The target is an EfeO-type cupredoxin-like domain-containing protein from Nocardioides, possibly just one domain of it.

Target (residues unprefixed): MALICLVGAALSACGTDDGSDGGSDGDQGSEEPVVVQITFEDGEVEPNGDRIEVGAGQPIDFEITADEPGAIHIHSDPEEEITYEAGTRTFEIEIARPGVVEVESHNLDQVIVQLEVK

Starting antibody Fv (heavy chain H:, light chain L:, each numbered sequentially): VH: QVQLKESGPGLVAPSQSLSITCTVSGLSLTDNIFNWVRQPPGKGLEWLGMISLLGGASYNSTLKSRLSISKDNSKSQIFLKMNSLQTIDDARYYCVRWRAVIGEEEYWGQGTLVTVSA VL: QAVVTQESALTTSPGETVTLTCRSSTGAVTTSNYANWVQEKPDHLFTGLIGATSNRFPGVPARFSGSLIGDKAALTITGAQTEDEAIYFCALVFNGQRVFGGGTKLTVL

Here is the predicted structure of the unmutated complex.
């Protein structure tokens, strides 16, 4: 059952992922979500302008850790807004249309990431 | 007809607090980001801080301990408070609608002159 | 602590093209610094010109343009006019902090 990953591992990727640095393999339309960890602390945000590749329709998990409430604007078509509280919470979105989508912090008036949707 | 109008005390004694009000017309405070900027006589510009769409504020890191920015959406007013004024704080203080990421039209108030003297 | 540096003064003539620059002490200026250009005229009259590196605001004459040139942000005035005599400030964003340059006094003779 579960331990047969060696067999028919033509799907060799079953459970053997280890990298998050190359984790945005949008070309394959992977079911695995792209995780974007966002940290707001003392008036600063990380990331602050990083470019990340994602697949059209691929789930994207925004894991937001914040020291105060705020909002993120996602410049997709249609546009989306995420409002968050202090603490850590994950928000899942998808972007169907290829293109470059900016994810903006309303609190800092700054782009957090640029999503290359392919 | 966008108009930003600063109203302040003019003259402030050393070690006292400054309070300035920016009254906004032609723009919604819930849809726009506002900044405070000052210009000492004969000198350049210094950013003091900003207030986000949801009322969170961020500040110039070198002045953060002395500053407080808030707003009242129903009155279309934005407030700047600065504690422990000294003569180095002599300046014309401006309310500015400025949204850096999107690069939308920037609006400046006329500024209000603040002089710190005994 | 980032320092933003501009030419202190430039002189041009009507009809000439002049370029003002905006440099960061932390490295090359990129679009992630959202270069902003504002004009100051007497008496303390500030008019925004360019935001987000190259977005010219409504009502700003087409002779004003913003760009990145080499490691700097730039404001170019193509065909300067006498009314362009003013002080020009740039501002750059560094992780939420807005930092103004010292301003460039442009003289048009």
């Amino acid at each position: 059952m579960a331990l047969i990953c060696l067999v028919g591992a033509a799907l060799s990727a079953c459970g053997t992922d280890d990298g998050s640095d190359g984790g945005s393999d949008g070309d394959q339309g992977s079911e695995e979500p792209v995780v974007v960890q966002i940290t707001f602390e003392d008036g600063e945000v990380e990331p602050n302008g990083d470019r990340i590749e994602v697949g059209a329709g691929q789930p994207i998990d925004f894991e937001i850790t914040a020291d105060e409430p705020g909002a993120i604007h996602i410049h997709s078509d249609p546009e989306e807004e995420i409002t968050y509280e202090a603490g850590t919470r994950t928000f899942e979105i998808e972007i169907a249309r290829p293109g470059v989508v900016e994810v903006e912090s309303h609190n800092l008036d700054q782009v957090i990431v640029q999503l290359e949707v392919k | 007809q966008v108009q930003l109008k600063e109203s302040g005390p003019g003259l402030v004694a050393p070690s006292q607090s400054l309070s300035i009000t920016c009254t906004v017309s032609g723009l919604s405070l819930t849809d726009n980001i506002f900044n405070w900027v000052r210009q000492p006589p004969g000198k350049g510009l210094e950013w003091l801080g900003m207030i986000s769409l949801l009322g969170g504020a961020s500040y110039n890191s070198t002045l953060k301990s002395r500053l407080s920015i808030s707003k009242d959406n129903s009155k279309s007013q934005i407030f700047l408070k600065m504690n422990s004024l000294q003569t180095i704080d002599d300046a014309r203080y401006y309310c500015v609608r400025w949204r850096a990421v999107i690069g939308e039209e920037e609006y400046w108030g006329q500024g209000t002159l603040v002089t710190v003297s005994a | 602590q980032a320092v933003v540096t501009q030419e202190s003064a430039l002189t041009t003539s009507p009809g000439e093209t002049v370029t003002l620059t905006c440099r960061s002490s932390t490295g090359a200026v990129t679009t992630s610094n959202y270069a902003n250009w504002v004009q100051e005229k007497p008496d303390h009259l500030f008019t925004g010109l360019i935001g987000a590196t190259s977005n010219r605001f409504p009502g700003v004459p087409a002779r004003f343009s913003g760009s990145l040139i080499g490691d700097k942000a730039a404001l170019t005035i193509t065909g300067a006019q006498t009314e362009d005599e003013a002080i020009y400030f740039c501002a750059l964003v560094f992780n939420g902090q807005r930092v103004f340059g010292g301003g460039t006094k442009l003289t048009v003779l």

All structures and outcomes here are computed, not measured, and real binding may differ.

## Variant 1

H:S52T, H:L53I and H:L54F alter CDR-H2, where the original residues rest against the target's N107, H106 and G70/A71, respectively. If you make these changes, predicted binding goes down.

The variant has no reliable placement on the target. Added branching and bulk may crowd the loop, though no single change can be blamed.

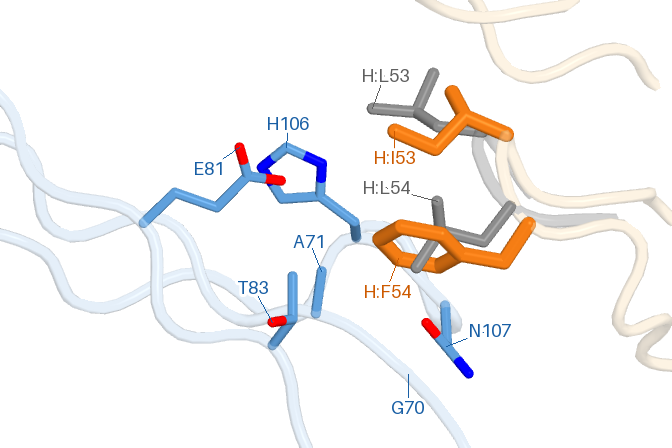
H:L54F and H:L53I overlaid on the earlier pose near G70, A71, H106 and N107, with old side chains gray, new ones orange and target residues blue. In every panel, a dashed line is a polar contact in that particular model; the text goes by what most predictions agree on, which may be fewer bonds.

## Variant 2

H:L54H replaces the leucine touching G70 and A71. H:V101I enlarges a CDR-H3 valine that contacts E104, D109 and Q110. The predicted effect on binding is about neutral, so neither is kept.

The antibody shifts: H:H54 meets E68 and hydrogen-bonds to N107, while H:I101 keeps the valine's partners. Gains may be offset by losses, including the H:R99 salt bridge to E104.

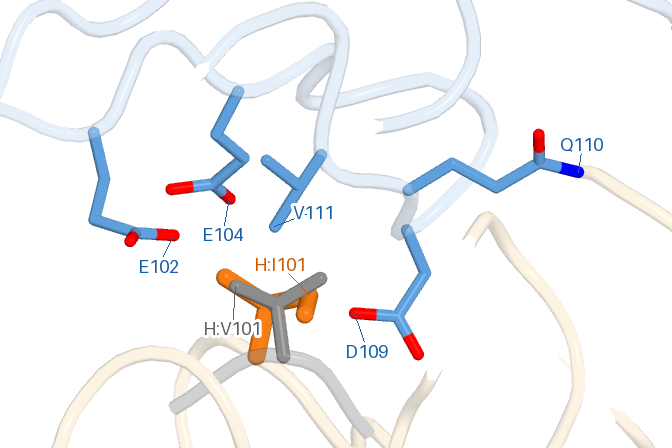
H:V101I beside E102, E104, D109, Q110 and V111.

## Variant 3

H:A100R replaces a CDR-H3 alanine whose backbone hydrogen-bonds to D109. The resulting sequence is expected to bind more loosely.

Its position on the target is uncertain. Arginine might seem suited to an acidic surface, but a long side chain may not fit where the backbone approaches so closely.

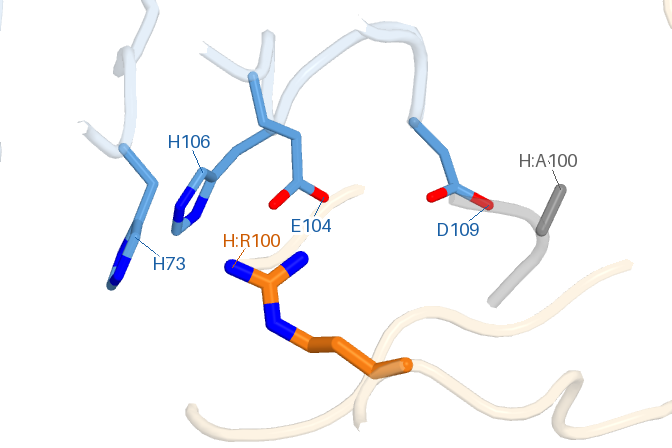
H:A100R overlaid on the earlier pose near H73, E104, H106 and D109.

## Variant 4

H:L54F again replaces the leucine by G70 and A71. H:R99P removes the arginine paired with E104, and L:N95Q lengthens a CDR-L3 residue that hydrogen-bonds to E44 and the V45 backbone. Relative to the working design, this variant is predicted to bind worse.

No dependable pose emerges. Proline sacrifices a charge and constrains CDR-H3, making it a plausible but unproven cause.

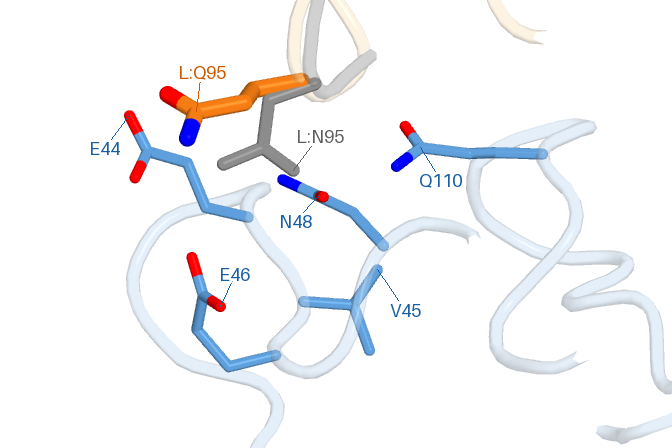
L:N95Q overlaid on the earlier pose near E44, V45, N48 and Q110.

## Variant 5

H:S52W enlarges the serine against N107. In CDR-L1, L:S32K changes a residue with no consistent contact, and L:Y34F alters the tyrosine that hydrogen-bonds to the V111 backbone. The variant is modelled as less able to bind.

The complex is poorly defined. Tryptophan may be too large here, and phenylalanine lacks tyrosine's hydrogen-bonding hydroxyl, but these effects cannot be separated.

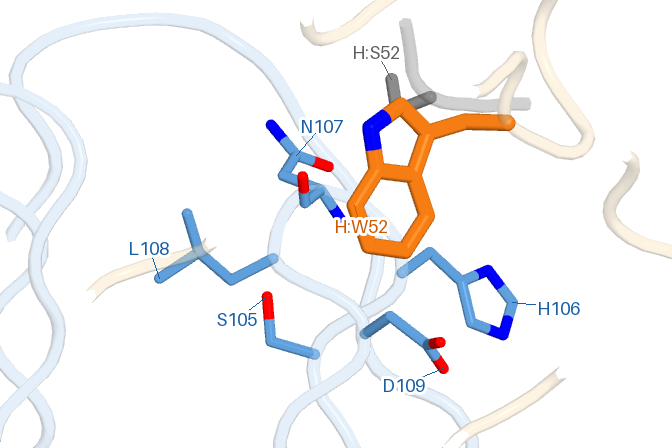
H:S52W near H106, N107, L108 and D109.

## Variant 6

L:G96M replaces a CDR-L3 glycine whose backbone bonds to Q110. L:R98S replaces an arginine that pairs with D109 and bonds to the L108 and D109 backbone. Together they weaken predicted binding.

The binding arrangement is again uncertain. Serine offers neither arginine's reach nor its charge, and methionine may crowd the glycine's space.

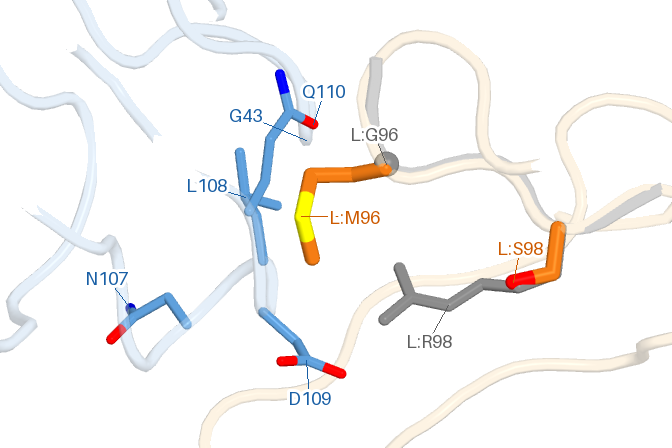
L:G96M and L:R98S overlaid on the earlier pose near L108, D109 and Q110.

## Variant 7

H:G55Y in CDR-H2 and H:E106Q in CDR-H3 change residues without stable target contacts. L:Y34H replaces the tyrosine bonded to the V111 backbone. With these changes, predicted binding rises sharply, and all three enter the working design.

The pose shifts. L:H34 hydrogen-bonds to E102, H:Y55 grazes E68, and H:L53 gains a backbone-to-backbone bond with N107. H:Q106 stays clear of the target, though removing a negative charge may help near an acidic surface. The credit belongs to the set.

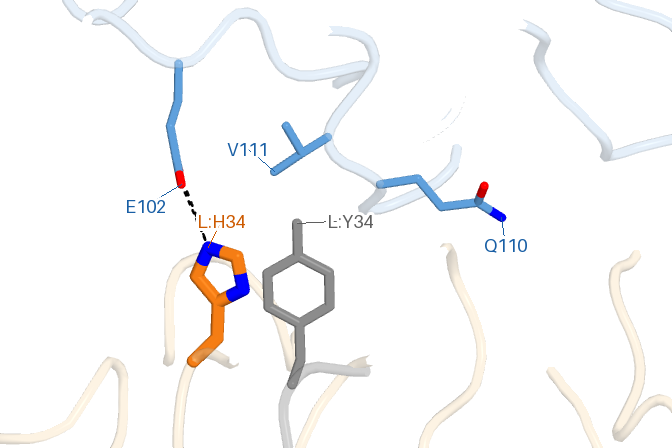
L:Y34H beside E102, Q110 and V111.

## Variant 8

H:I33L reshapes the CDR-H1 side chain against D109, and H:S58Y enlarges a CDR-H2 serine that brushes G43. The prediction for this pair is a loss of binding.

H:L33 still meets D109, and H:Y58 lies against G43, E44 and Q110. The contacts do not explain the loss: touching more of the target is not necessarily a better fit.

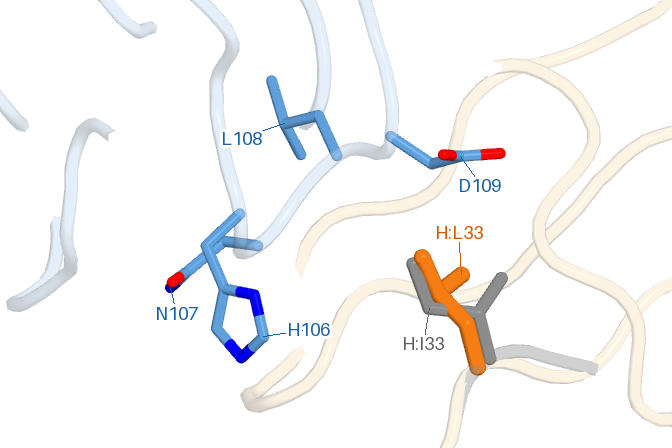
H:I33L near H106, N107, L108 and D109.

## Variant 9

H:G56S replaces a CDR-H2 glycine lightly touching D42, G43 and E68. H:V101I revisits the valine, which now contacts only D109. This sequence is expected to bind more tightly and becomes the working design.

H:S56 hydrogen-bonds to E68, while H:I101 keeps the backbone bond to D109 and also reaches E104 and V111. A small hydroxyl suits a carboxylate, and isoleucine probably fills more space, though neither change is tested alone.

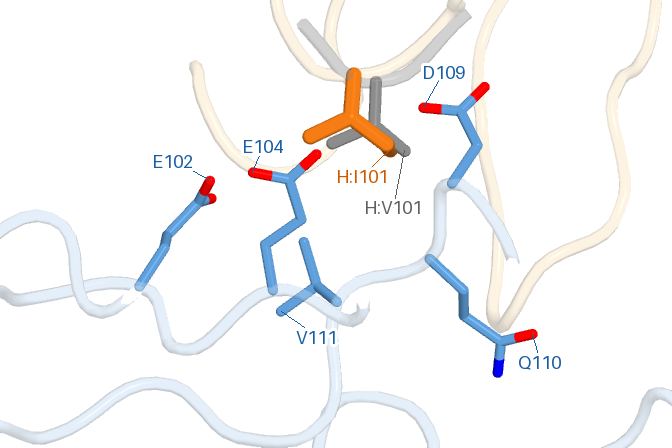
H:V101I among E102, E104, D109, Q110 and V111.

## Variant 10

H:L53I alters the leucine against H106 and N107. H:S56G and H:I101V revert the residues contacting E68 and E104/D109/V111, respectively. Compared with the working design, this variant is predicted to bind far worse.

H:I53 keeps the leucine's contacts, but H:G56 loses the E68 bond and H:V101 touches only D109. This supports the value of the serine and isoleucine together, although H:L53I may also contribute.

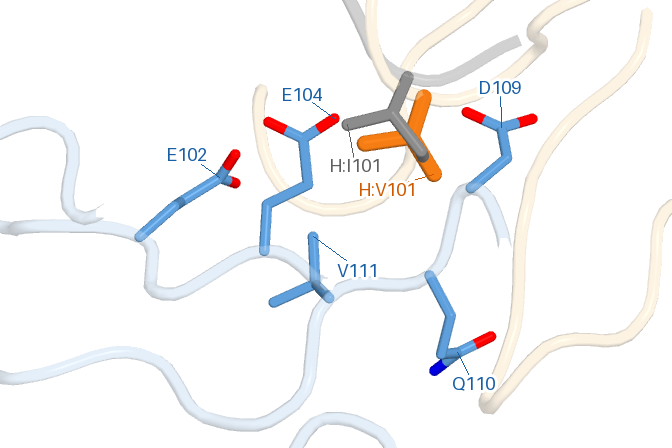
H:I101V near E104, D109, Q110 and V111.

## Variant 11

H:L54H returns on its own, replacing a leucine that now sits against E68 and P69. The variant is modelled as better able to bind, and the change is carried forward.

Histidine keeps both contacts, and the backbone at H:53 and H:54 gains hydrogen bonds to N107. A polar ring may suit E68's surroundings and help seat the loop. Variant 2 included this change without a net gain, so context probably matters.

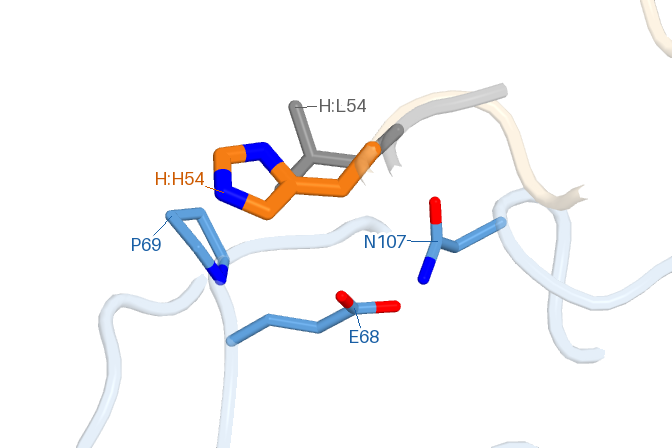
H:L54H beside E68, P69 and N107.

## Variant 12

L:H34L replaces the histidine that touches and hydrogen-bonds to E102. The change weakens computed binding.

Leucine lies against Q110 and V111 instead, and H:R99 loses its E104 salt bridge. Although L:T31 picks up a bond to E102, the histidine's own bond appears to help align the wider interface.

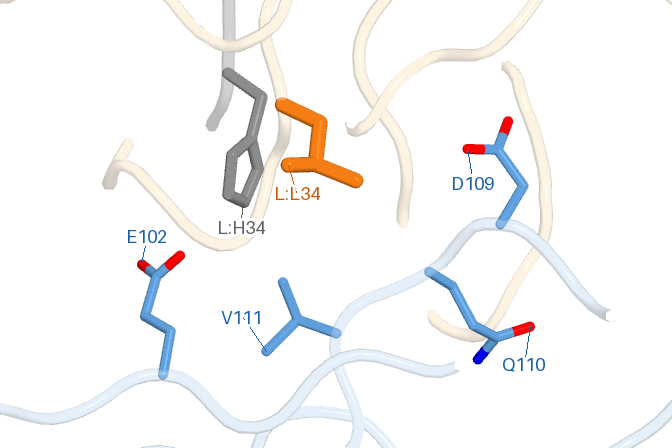
L:H34L near E102, Q110 and V111.

## Variant 13

H:L53M replaces the leucine against H106 and N107. H:R99T replaces the arginine that pairs with E104 and hydrogen-bonds to H106. If you make both changes, predicted binding falls steeply.

No trustworthy pose remains. Threonine is uncharged and probably too short to link E104 and H106, while methionine's share of the loss is unknown.

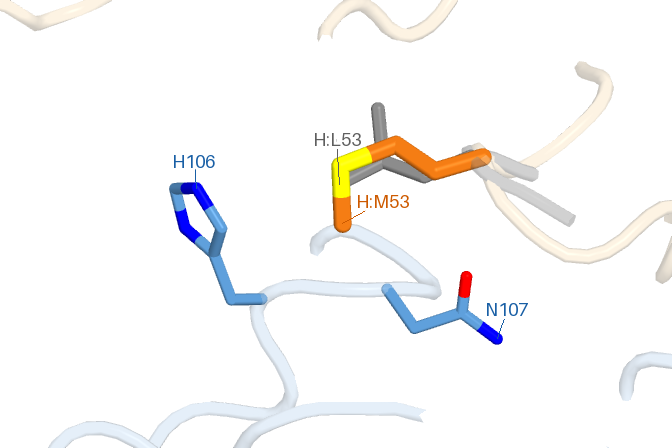
H:L53M overlaid on the earlier pose beside H106 and N107.

## Variant 14

H:L53Y enlarges the same leucine, whose backbone bonds to N107. H:W98L shrinks a CDR-H3 tryptophan skimming D109, and L:G96L enlarges the glycine skimming Q110. The prediction is a large loss of binding.

H:L98 still skims D109, and L:L96 meets E44 and Q110. H:Y53 touches H106 and N107 but loses its hydrogen bonds, and H:S52 releases E68 and N107. The combination may unseat CDR-H2.

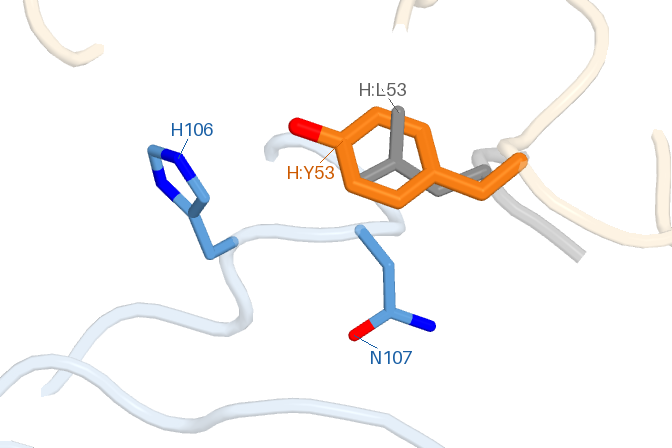
H:L53Y beside H106 and N107.

## Variant 15

L:H34R replaces the histidine bonded to E102, L:G96A adds a methyl group near Q110, and L:R98T replaces the arginine paired with D109. This sequence is expected to bind much more loosely.

L:R34 forms a salt bridge with E102 and L:A96 touches Q110, but L:T98 has no lasting contact. Even with H:R99 now pairing with D109, the new interactions apparently cannot replace those lost.

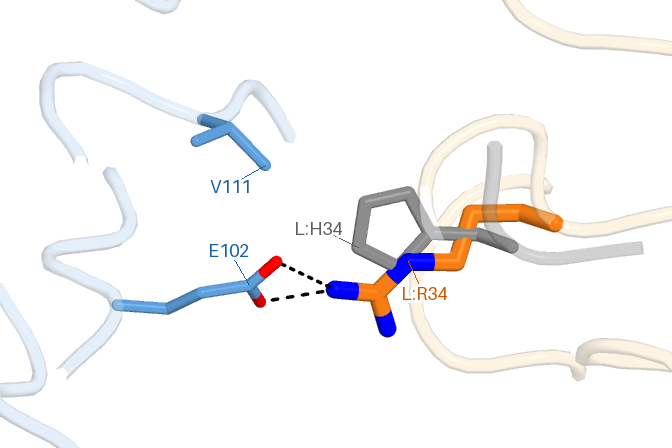
L:H34R beside E102 and V111.

## Variant 16

H:L53H replaces the leucine against H106 and N107, and H:S56K replaces the serine bonded to E68. Relative to the working design, predicted binding is far worse.

The antibody shifts. H:H53 keeps contact with N107 but loses its hydrogen bonds, while H:K56 lies against D42 and G43 rather than pairing with E68. Opposite charge alone seems a poor substitute for a short, well-placed hydrogen bond.

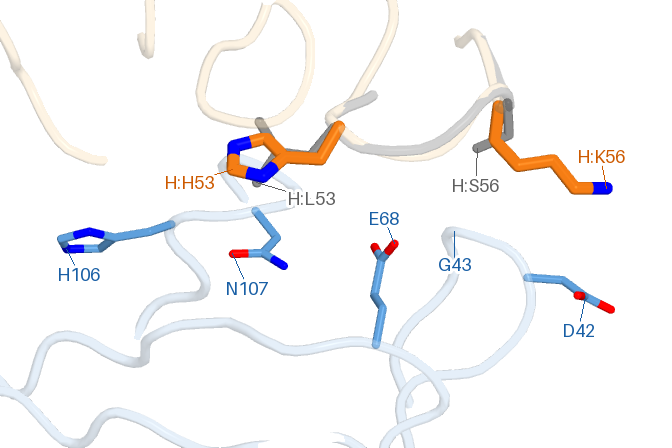
H:S56K and H:L53H near D42, G43, E68, H106 and N107, with the old binder overlaid on the new pose.

## What the target wants

The best design is variant 11, carrying H:L54H, H:G55Y, H:G56S, H:V101I, H:E106Q and L:Y34H. Its interface is confidently modelled, and it is predicted to bind far better than the start.

Final sequence: VH: QVQLKESGPGLVAPSQSLSITCTVSGLSLTDNIFNWVRQPPGKGLEWLGMISLHYSASYNSTLKSRLSISKDNSKSQIFLKMNSLQTIDDARYYCVRWRAIIGEEQYWGQGTLVTVSA VL: QAVVTQESALTTSPGETVTLTCRSSTGAVTTSNHANWVQEKPDHLFTGLIGATSNRFPGVPARFSGSLIGDKAALTITGAQTEDEAIYFCALVFNGQRVFGGGTKLTVL

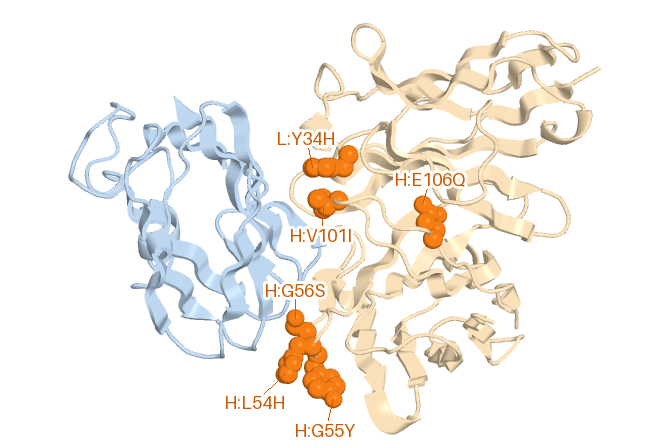
The final complex, with the target pale blue, the binder pale orange and the changed side chains as orange spheres.

The predictions favor arginines at H:99 and L:98 to meet E104 and D109, and histidine at L:34 to bond with E102. They favor a small H:A100 and a hydrophobic H:I101, both with backbones bonded to D109. In CDR-H2, they favor H:L53 against H106 and N107, H:H54 against E68 and P69, and serines at H:52 and H:56 bonded to E68.

They disfavor arginine at H:100 and leucine at L:34, each tested alone. Replacing H:L53 or either interface arginine, or enlarging H:S52 or L:G96, also fares poorly, though always alongside other changes. On this acidic surface, well-placed polar groups and close backbone contacts appear to matter more than extra bulk or positive charge.